Mutating a minibinder against a tRNA ligase domain

A leucine sits on a strand of the target, between an asparagine and an isoleucine, with a helix nearby and a run of aspartates further along the chain. The target is the FDX-ACB domain of the phenylalanine--tRNA ligase beta subunit from Prochlorococcus marinus subsp. pastoris.

Target sequence: PTVPKMERDINFIFNKKYLVSEIISQIKKSGTKLLENVNLIDVYDDDSFGKEFISYTFRLSYRDSEKTLLDSDIGYLHDSVVEIIEKKFSTKLR

Starting minibinder, 66 residues: NKKRLVILRKYIDNKDVLLKGFLMKDGLIIIQVATKNEVKWFDLKSEDKDLRKIMYEVAIKVLKEQ

Predicted starting complex, target first:
Amino acid sequence: PTVPKMERDINFIFNKKYLVSEIISQIKKSGTKLLENVNLIDVYDDDSFGKEFISYTFRLSYRDSEKTLLDSDIGYLHDSVVEIIEKKFSTKLR
Amino acid sequence: NKKRLVILRKYIDNKDVLLKGFLMKDGLIIIQVATKNEVKWFDLKSEDKDLRKIMYEVAIKVLKEQ
Repeated sequence: PTVPKMERDINFIFNKKYLVSEIISQIKKSGTKLLENVNLIDVYDDDSFGKEFISYTFRLSYRDSEKTLLDSDIGYLHDSVVEIIEKKFSTKLR
Repeated sequence: NKKRLVILRKYIDNKDVLLKGFLMKDGLIIIQVATKNEVKWFDLKSEDKDLRKIMYEVAIKVLKEQ
């Protein structure tokens, strides 16, 4: 496909009890068909988070095969994805 | 404080496979296996093991399921 992607990086601290596969599954479900790909691009732990917590950074790629997306096309959707993750996994966008 | 990150590109069973492996302080290993058709993620615990070997073994298992 020649239509360009629109990428957004999101970073959260998660309790380690949640599997990465669970988190990615929820992100994909929340992002509709416009969310083409979710990629874990960074993992960071630190003693200041406590042993049970870890930082994940995900790169979300949005694309519509028929048009070039603008920021306005995905803003509400992206905010909704973030909100859903915050609630489901008891975390906050950093 | 960032743990080891390993990225491998392999050509296995006629498929181009991108692997990402993260090894954490407590032995948690997070592995991405990406093929043309899908991306899968795995969490597992490991004691003092070769991260690259584990990533390859997981990739083989994933490809058998496709």

All structures and binding changes here are computed, and none has been measured. Each mutant is made from, and compared with, the best design so far, called the template. Mutations always belong to the binder, and target residues are labelled as such. The first template is the starting design, which has no reliable placement on the target.

Q: Do M24->N, L28->Y and V39->S weaken the predicted interaction with the target?

A: Yes, they are predicted to weaken it, so the template stays. Neither design docks convincingly, so contacts offer no explanation. Three hydrophobic strand residues become more polar, which may cost packing.

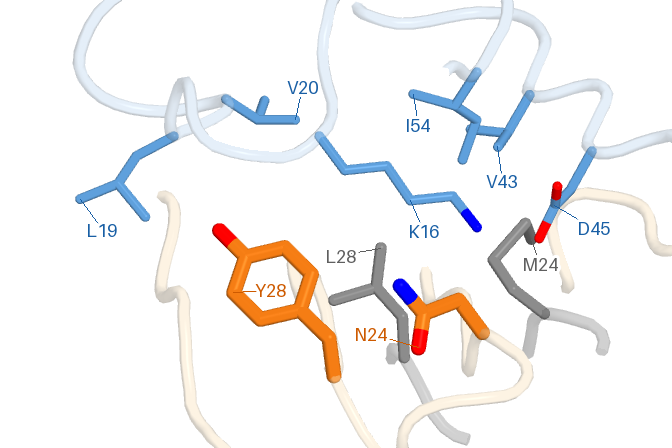
M24->N and L28->Y, with old side chains gray, new ones orange, and target residues, including V20, V43 and I54, blue. Each close-up shows one of several predicted models, with close polar atoms joined by dashes; only those that persist from model to model count as bonds in the text.

Q: Is the M24->Q, I30->K, D43->E mutant better, worse or the same as the template for binding?

A: Worse, by prediction, and it is dropped. The placement remains uncertain. Again hydrophobic strand residues turn polar or charged, possibly removing surface that could be buried against the target.

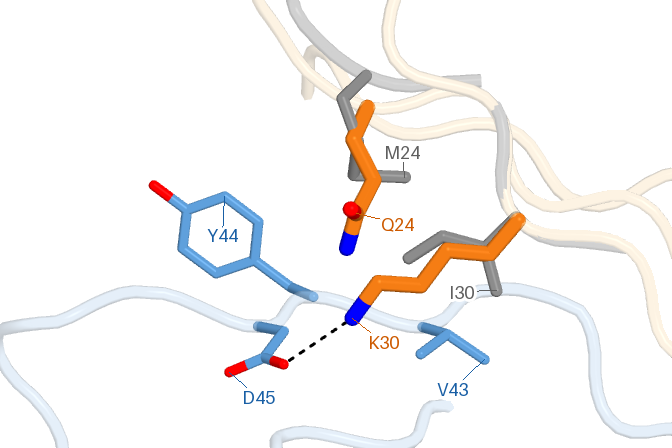
I30->K and M24->Q near target V43, Y44 and D45, with the old binder overlaid on the new pose.

Q: Would you keep the K3->N, F22->Y mutant or drop it?

A: Either way; predicted binding hardly shifts, and the template stays. Removing a loop charge and adding a hydroxyl to a strand's aromatic ring still leaves no settled binding mode.

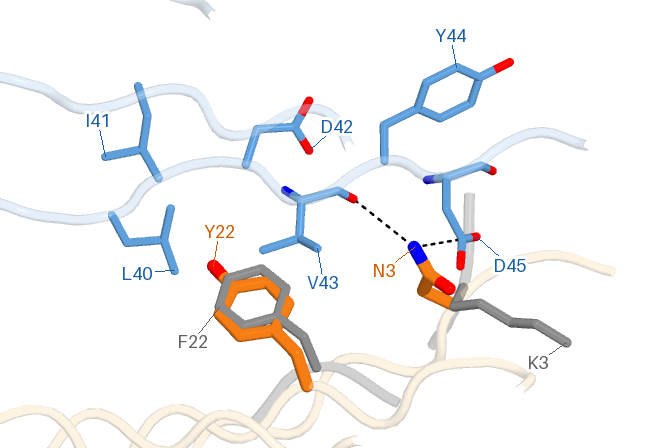
F22->Y and K3->N beside target L40 through D45.

Q: Quick question: do N1->F, F22->I and W41->L make the binder bind better?

A: No, it is predicted to bind worse, and the mutant is dropped. Two strands lose aromatic rings while the N-terminus gains one, but without a trustworthy complex the cause is unclear.

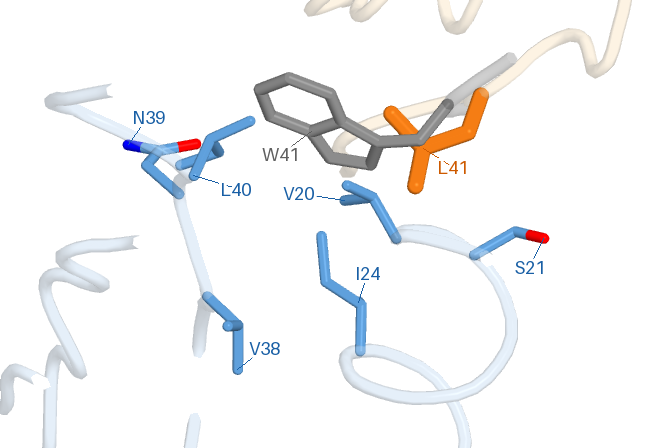
W41->L near target V20, I24 and L40.

Q: Should L5->E and W41->Y go into the affinity-maturation round?

A: Yes; they seem to boost predicted binding greatly, and this becomes the template. The binder now has a defined pose. Its Y41, on strand 4, rests against target V20, S21, I24 and L40, and hydrogen-bonds to target N39 and the L40 backbone. A ring tipped with a hydroxyl plausibly suits this hydrophobic patch with its polar rim. Binder E5, on strand 1, makes no lasting contact, though it may help indirectly.

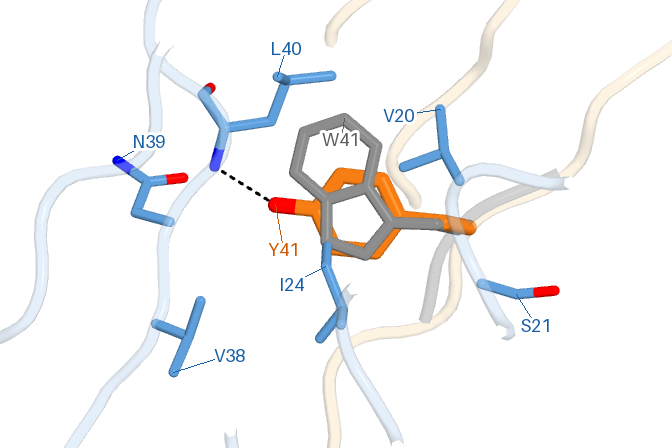
W41->Y among target V20, S21, I24, N39 and L40.

Q: Do R4->T, D43->Q and K45->Y weaken the interaction?

A: No, the modelled interaction tightens, and all three enter the template. On strand 4, binder Q43 keeps the aspartate's contact with target L19 and its hydrogen bond to the target V20 backbone, but stops packing against V20. Binder Y45 only grazes target K16, and position 4 stays out of contact. Binder N1 and K3 even lose hydrogen bonds, so the contacts do not explain the gain.

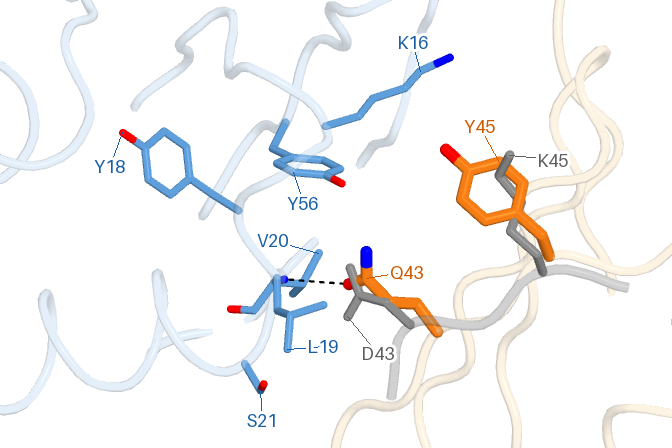
D43->Q and K45->Y near target K16, L19 and V20.

Q: Is the L8->E, K25->N, Q43->E mutant better, worse or the same as the template?

A: About the same in predicted binding, so it is not adopted. Binder E43 keeps the bond to the target V20 backbone and packs against target L19 and V20. Binder N25 brushes target D45 as the lysine does, and position 8 makes no steady contact. Glutamate's resemblance in shape to glutamine may explain the tolerance.

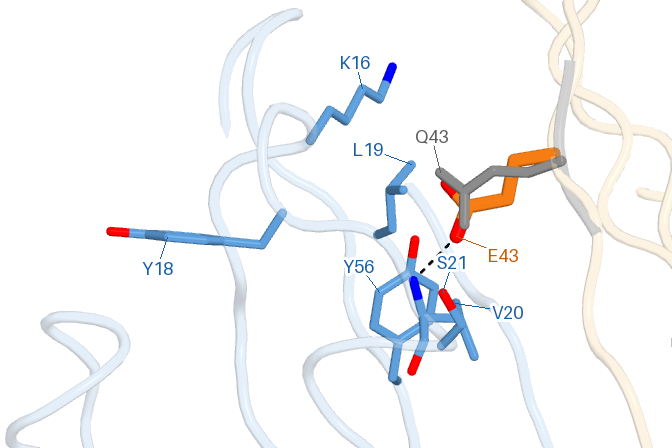
Q43->E beside target L19 and V20.

Q: Would you keep or drop the D26->E, Q32->V mutant?

A: Either way; computed binding barely moves, and the template stays. Binder loop position 26 loses its salt bridge to target K16, and positions 32 and 41 both lose hydrogen bonds to target N39. New contacts from binder K3, K25 and L28 may compensate.

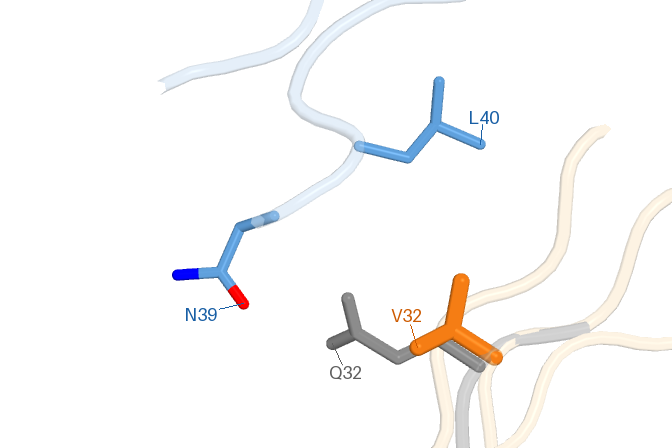
Q32->V beside target N39 and L40.

Q: Do Q43->L and Y45->E make the binder bind better?

A: No, predicted binding is far worse, and the mutant is dropped. The defined pose disappears. Leucine has no polar group to bond with the target V20 backbone, a plausible cause, but replacing binder Y45 near target K16 may also matter.

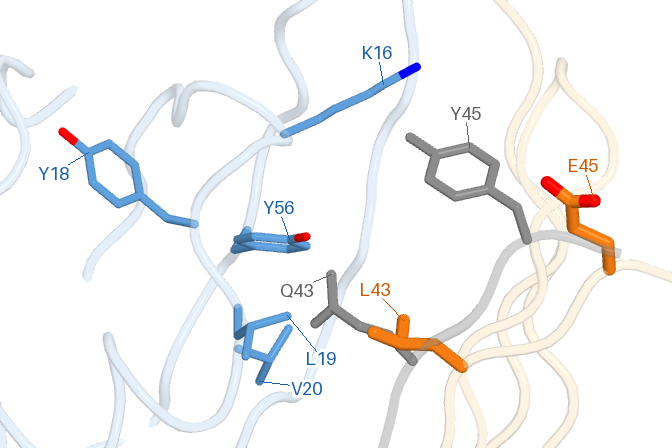
Q43->L and Y45->E near target K16, L19 and V20.

Q: Should K25->S, Y41->W and Q43->E go forward for affinity maturation?

A: No; they seem to undermine predicted binding severely. Binder W41 still covers target V20, I24 and L40, but lacks tyrosine's hydrogen bonds to target N39 and the L40 backbone. Binder Q32 also loses its bond to target N39. Since E43 is tolerated in an earlier mutant and binder S25 still skims target D45, the bulky tryptophan is the likeliest cause, although it is not tested alone.

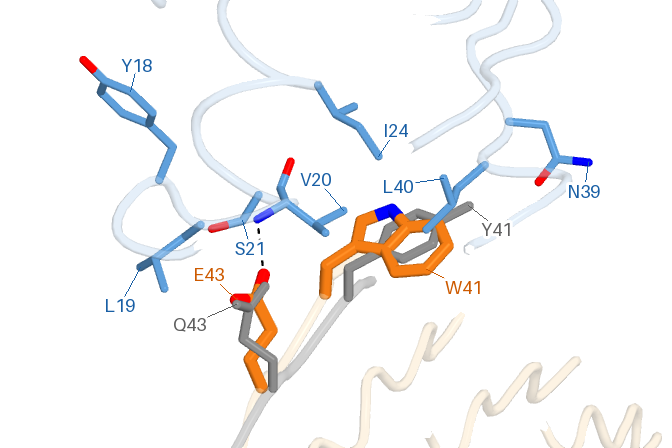
Y41->W and Q43->E near target L19, V20, N39 and L40.

Q: Do K25->N and Q43->Y weaken the interaction?

A: Yes, the predicted interaction weakens sharply, so the template stays. The binder can no longer be placed reliably. N25 appears in an earlier neutral mutant, so suspicion falls on binder Y43, whose ring may not fit where glutamine meets target L19 and the V20 backbone.

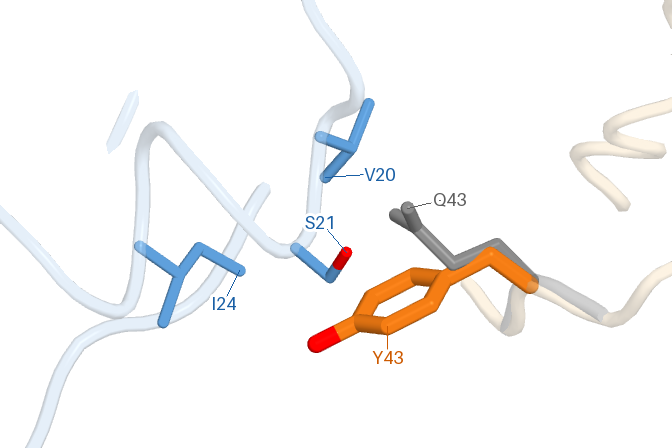
Q43->Y near target V20, S21 and I24, with the old binder overlaid on the new pose.

Q: Is the Y41->V, Y45->Q mutant better, worse or the same for binding?

A: Slightly better, by prediction, and it becomes the template. Binder V41 keeps the packing against target V20 and I24 but gives up tyrosine's contacts with target N39 and L40. Binder Q32 now bonds to the target L40 backbone, perhaps because the smaller valine leaves room. Binder position 45 loses its faint touch on target K16.

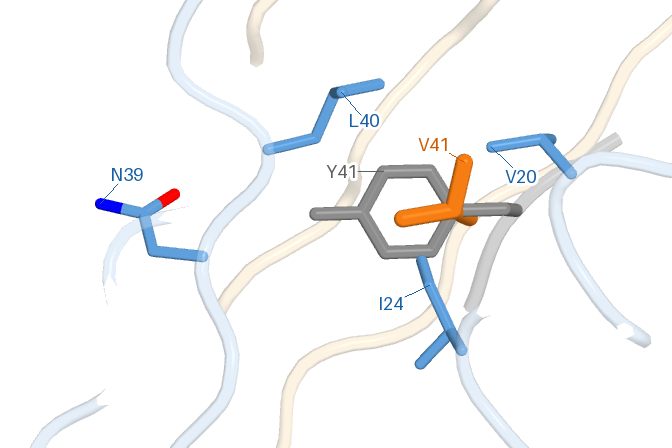
Y41->V among target V20, I24, N39 and L40.

Q: Would you keep the I30->Y, Q32->L mutant or drop it?

A: Drop it; predicted binding suffers badly, and no dependable pose remains. On the template's strand 3, I30 nestles against target V43 and Y56, while Q32 bonds to target N39 and the L40 backbone. Tyrosine may crowd the first site, and leucine cannot make those bonds. The earlier tolerance of Q32->V may depend on having Y41 to reach that backbone.

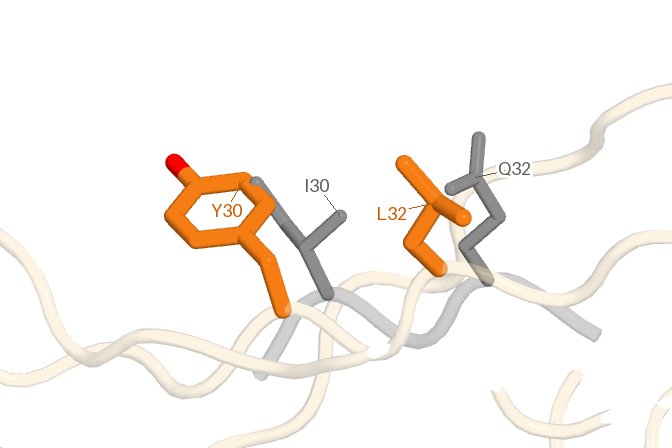
I30->Y and Q32->L, with the old binder overlaid on the new pose and no target residue near enough to draw.

Q: Quick question: do K20->V, K25->P and V41->Y improve binding?

A: No, predicted binding stays about the same, and the template holds. Binder Y41 regains its bond to the target L40 backbone, while binder positions 20 and 32 lose theirs. Proline, on strand 2, also removes a salt bridge to target D47. Gains and losses appear to cancel.

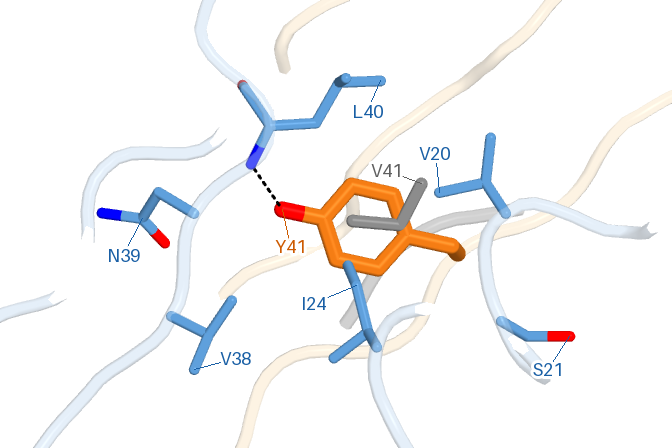
V41->Y among target V20, I24 and L40.

Q: Should F22->W, D26->Q and V39->T go into the affinity-maturation round?

A: Yes; they seem to boost predicted binding slightly, and all join the template. Binder W22, on strand 2, lies over target L40, D42 and V43 just as phenylalanine does, perhaps burying more surface. Binder Q26 gives up the salt bridge to target K16, T39 remains peripheral, and K25 gains packing against target D45. No single mutation can take the credit.

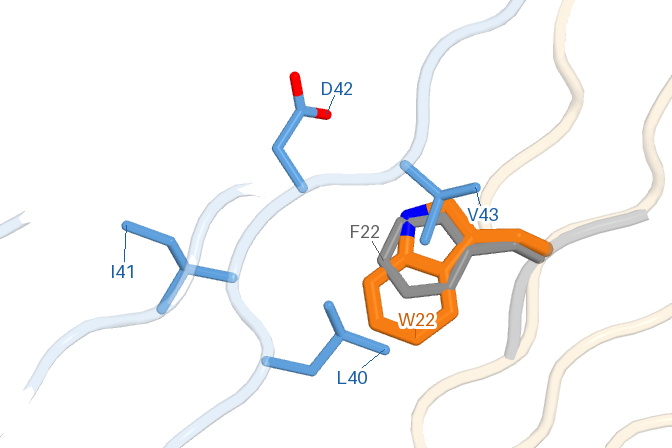
F22->W beside target L40, I41, D42 and V43.

Q: Do K20->T and Q32->Y weaken the interaction?

A: Yes, the computed interaction is far weaker, and the mutant is dropped. Binder Y32 still bonds to target N39 and packs against target L40, but misses the L40 backbone. Binder T20 loses the lysine's light contact with that strand. Binder V41 and Q43 also lose packing against the target helix, suggesting that the larger ring displaces its neighbours.

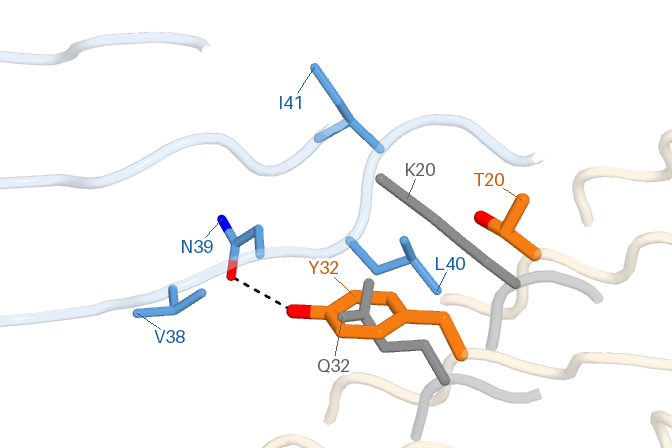
Q32->Y and K20->T beside target V38 through I41.

Q: Is the D16->P, K25->P, V41->Y mutant better, worse or the same as the template?

A: About the same, by prediction, so it is not adopted. Binder Y41 adds packing and a backbone bond at target L40, but Q32 loses its bond to target N39, and P25 lacks the lysine's contacts with target D45 and D47. These changes plausibly offset each other. Binder position 16 makes no steady contact either way.

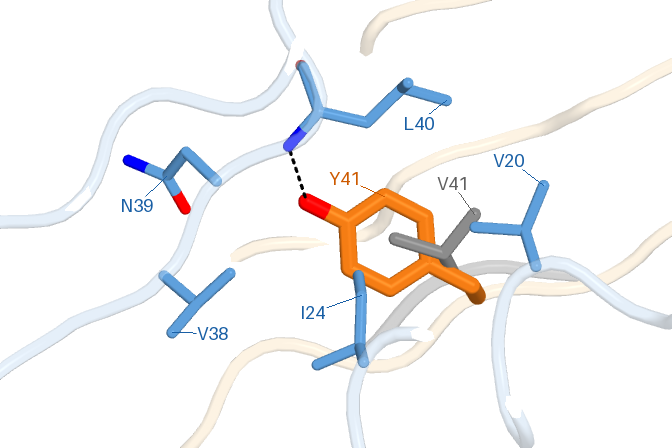
V41->Y near target V20, I24, N39 and L40.

Q: Would you keep or drop the I7->V, W22->F, E38->G mutant?

A: Drop it; predicted binding suffers. Binder F22 still meets target L40, D42 and V43, though binder M24 loses contact with target D45. The smaller ring may cover less surface. Binder positions 7 and 38 make no steady target contact, but glycine in a strand could loosen the fold.

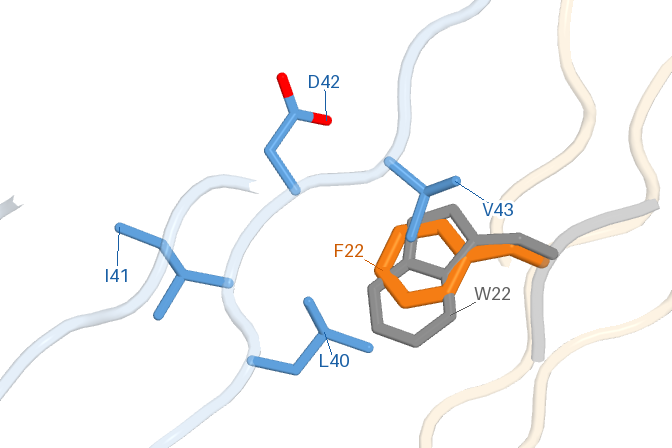
W22->F beside target L40, D42 and V43.

Q: Do K25->P and V41->Y on their own make the binder bind better?

A: No, modelled binding stays about the same, and the template is retained. Binder Y41 takes over the target L40 backbone as Q32 lets go of target N39 and L40, and P25 again forfeits target D45 and D47. Binder Y41 and Q32 look like alternative partners for one spot.

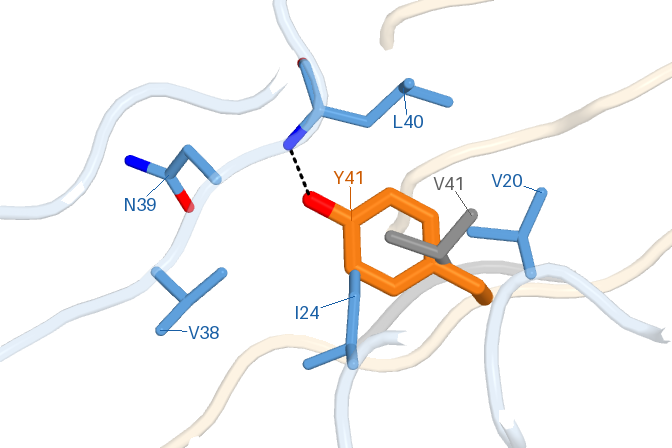
V41->Y beside target V20, I24, N39 and L40.

The best design overall carries R4->T, L5->E, F22->W, D26->Q, V39->T, W41->V, D43->Q and K45->Q. It has a confidently modelled interface and is predicted to bind far better than the start.

Final sequence: NKKTEVILRKYIDNKDVLLKGWLMKQGLIIIQVATKNETKVFQLQSEDKDLRKIMYEVAIKVLKEQ

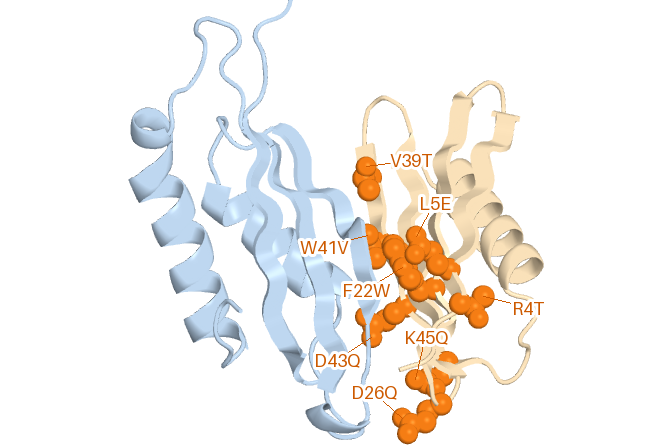
The whole final complex, with the target pale blue, the binder pale orange and side chains that differ from the start as orange spheres.

The predictions favor a binder sheet that covers the target's hydrophobic residues and hydrogen-bonds to the backbone beside them. That means an aromatic at binder position 22, perhaps best tryptophan, over target L40 and V43, with hydrophobic M24 and I30 around target V43. Position 43 suits glutamine or glutamate, reaching the target V20 backbone. Position 41 covers target V20 and I24, either as valine, with binder Q32 bonding to the target L40 backbone, or as tyrosine, making that bond itself. Binder K3 and K25 add salt bridges to target D42 and D47, though K25 appears replaceable.

The predictions disfavor mutants with tryptophan at binder position 41, leucine or tyrosine at 43, lysine or tyrosine at 30, polar amides at 24, and leucine or tyrosine at 32 alongside V41. Each comes with other mutations, so these cautions remain inferences.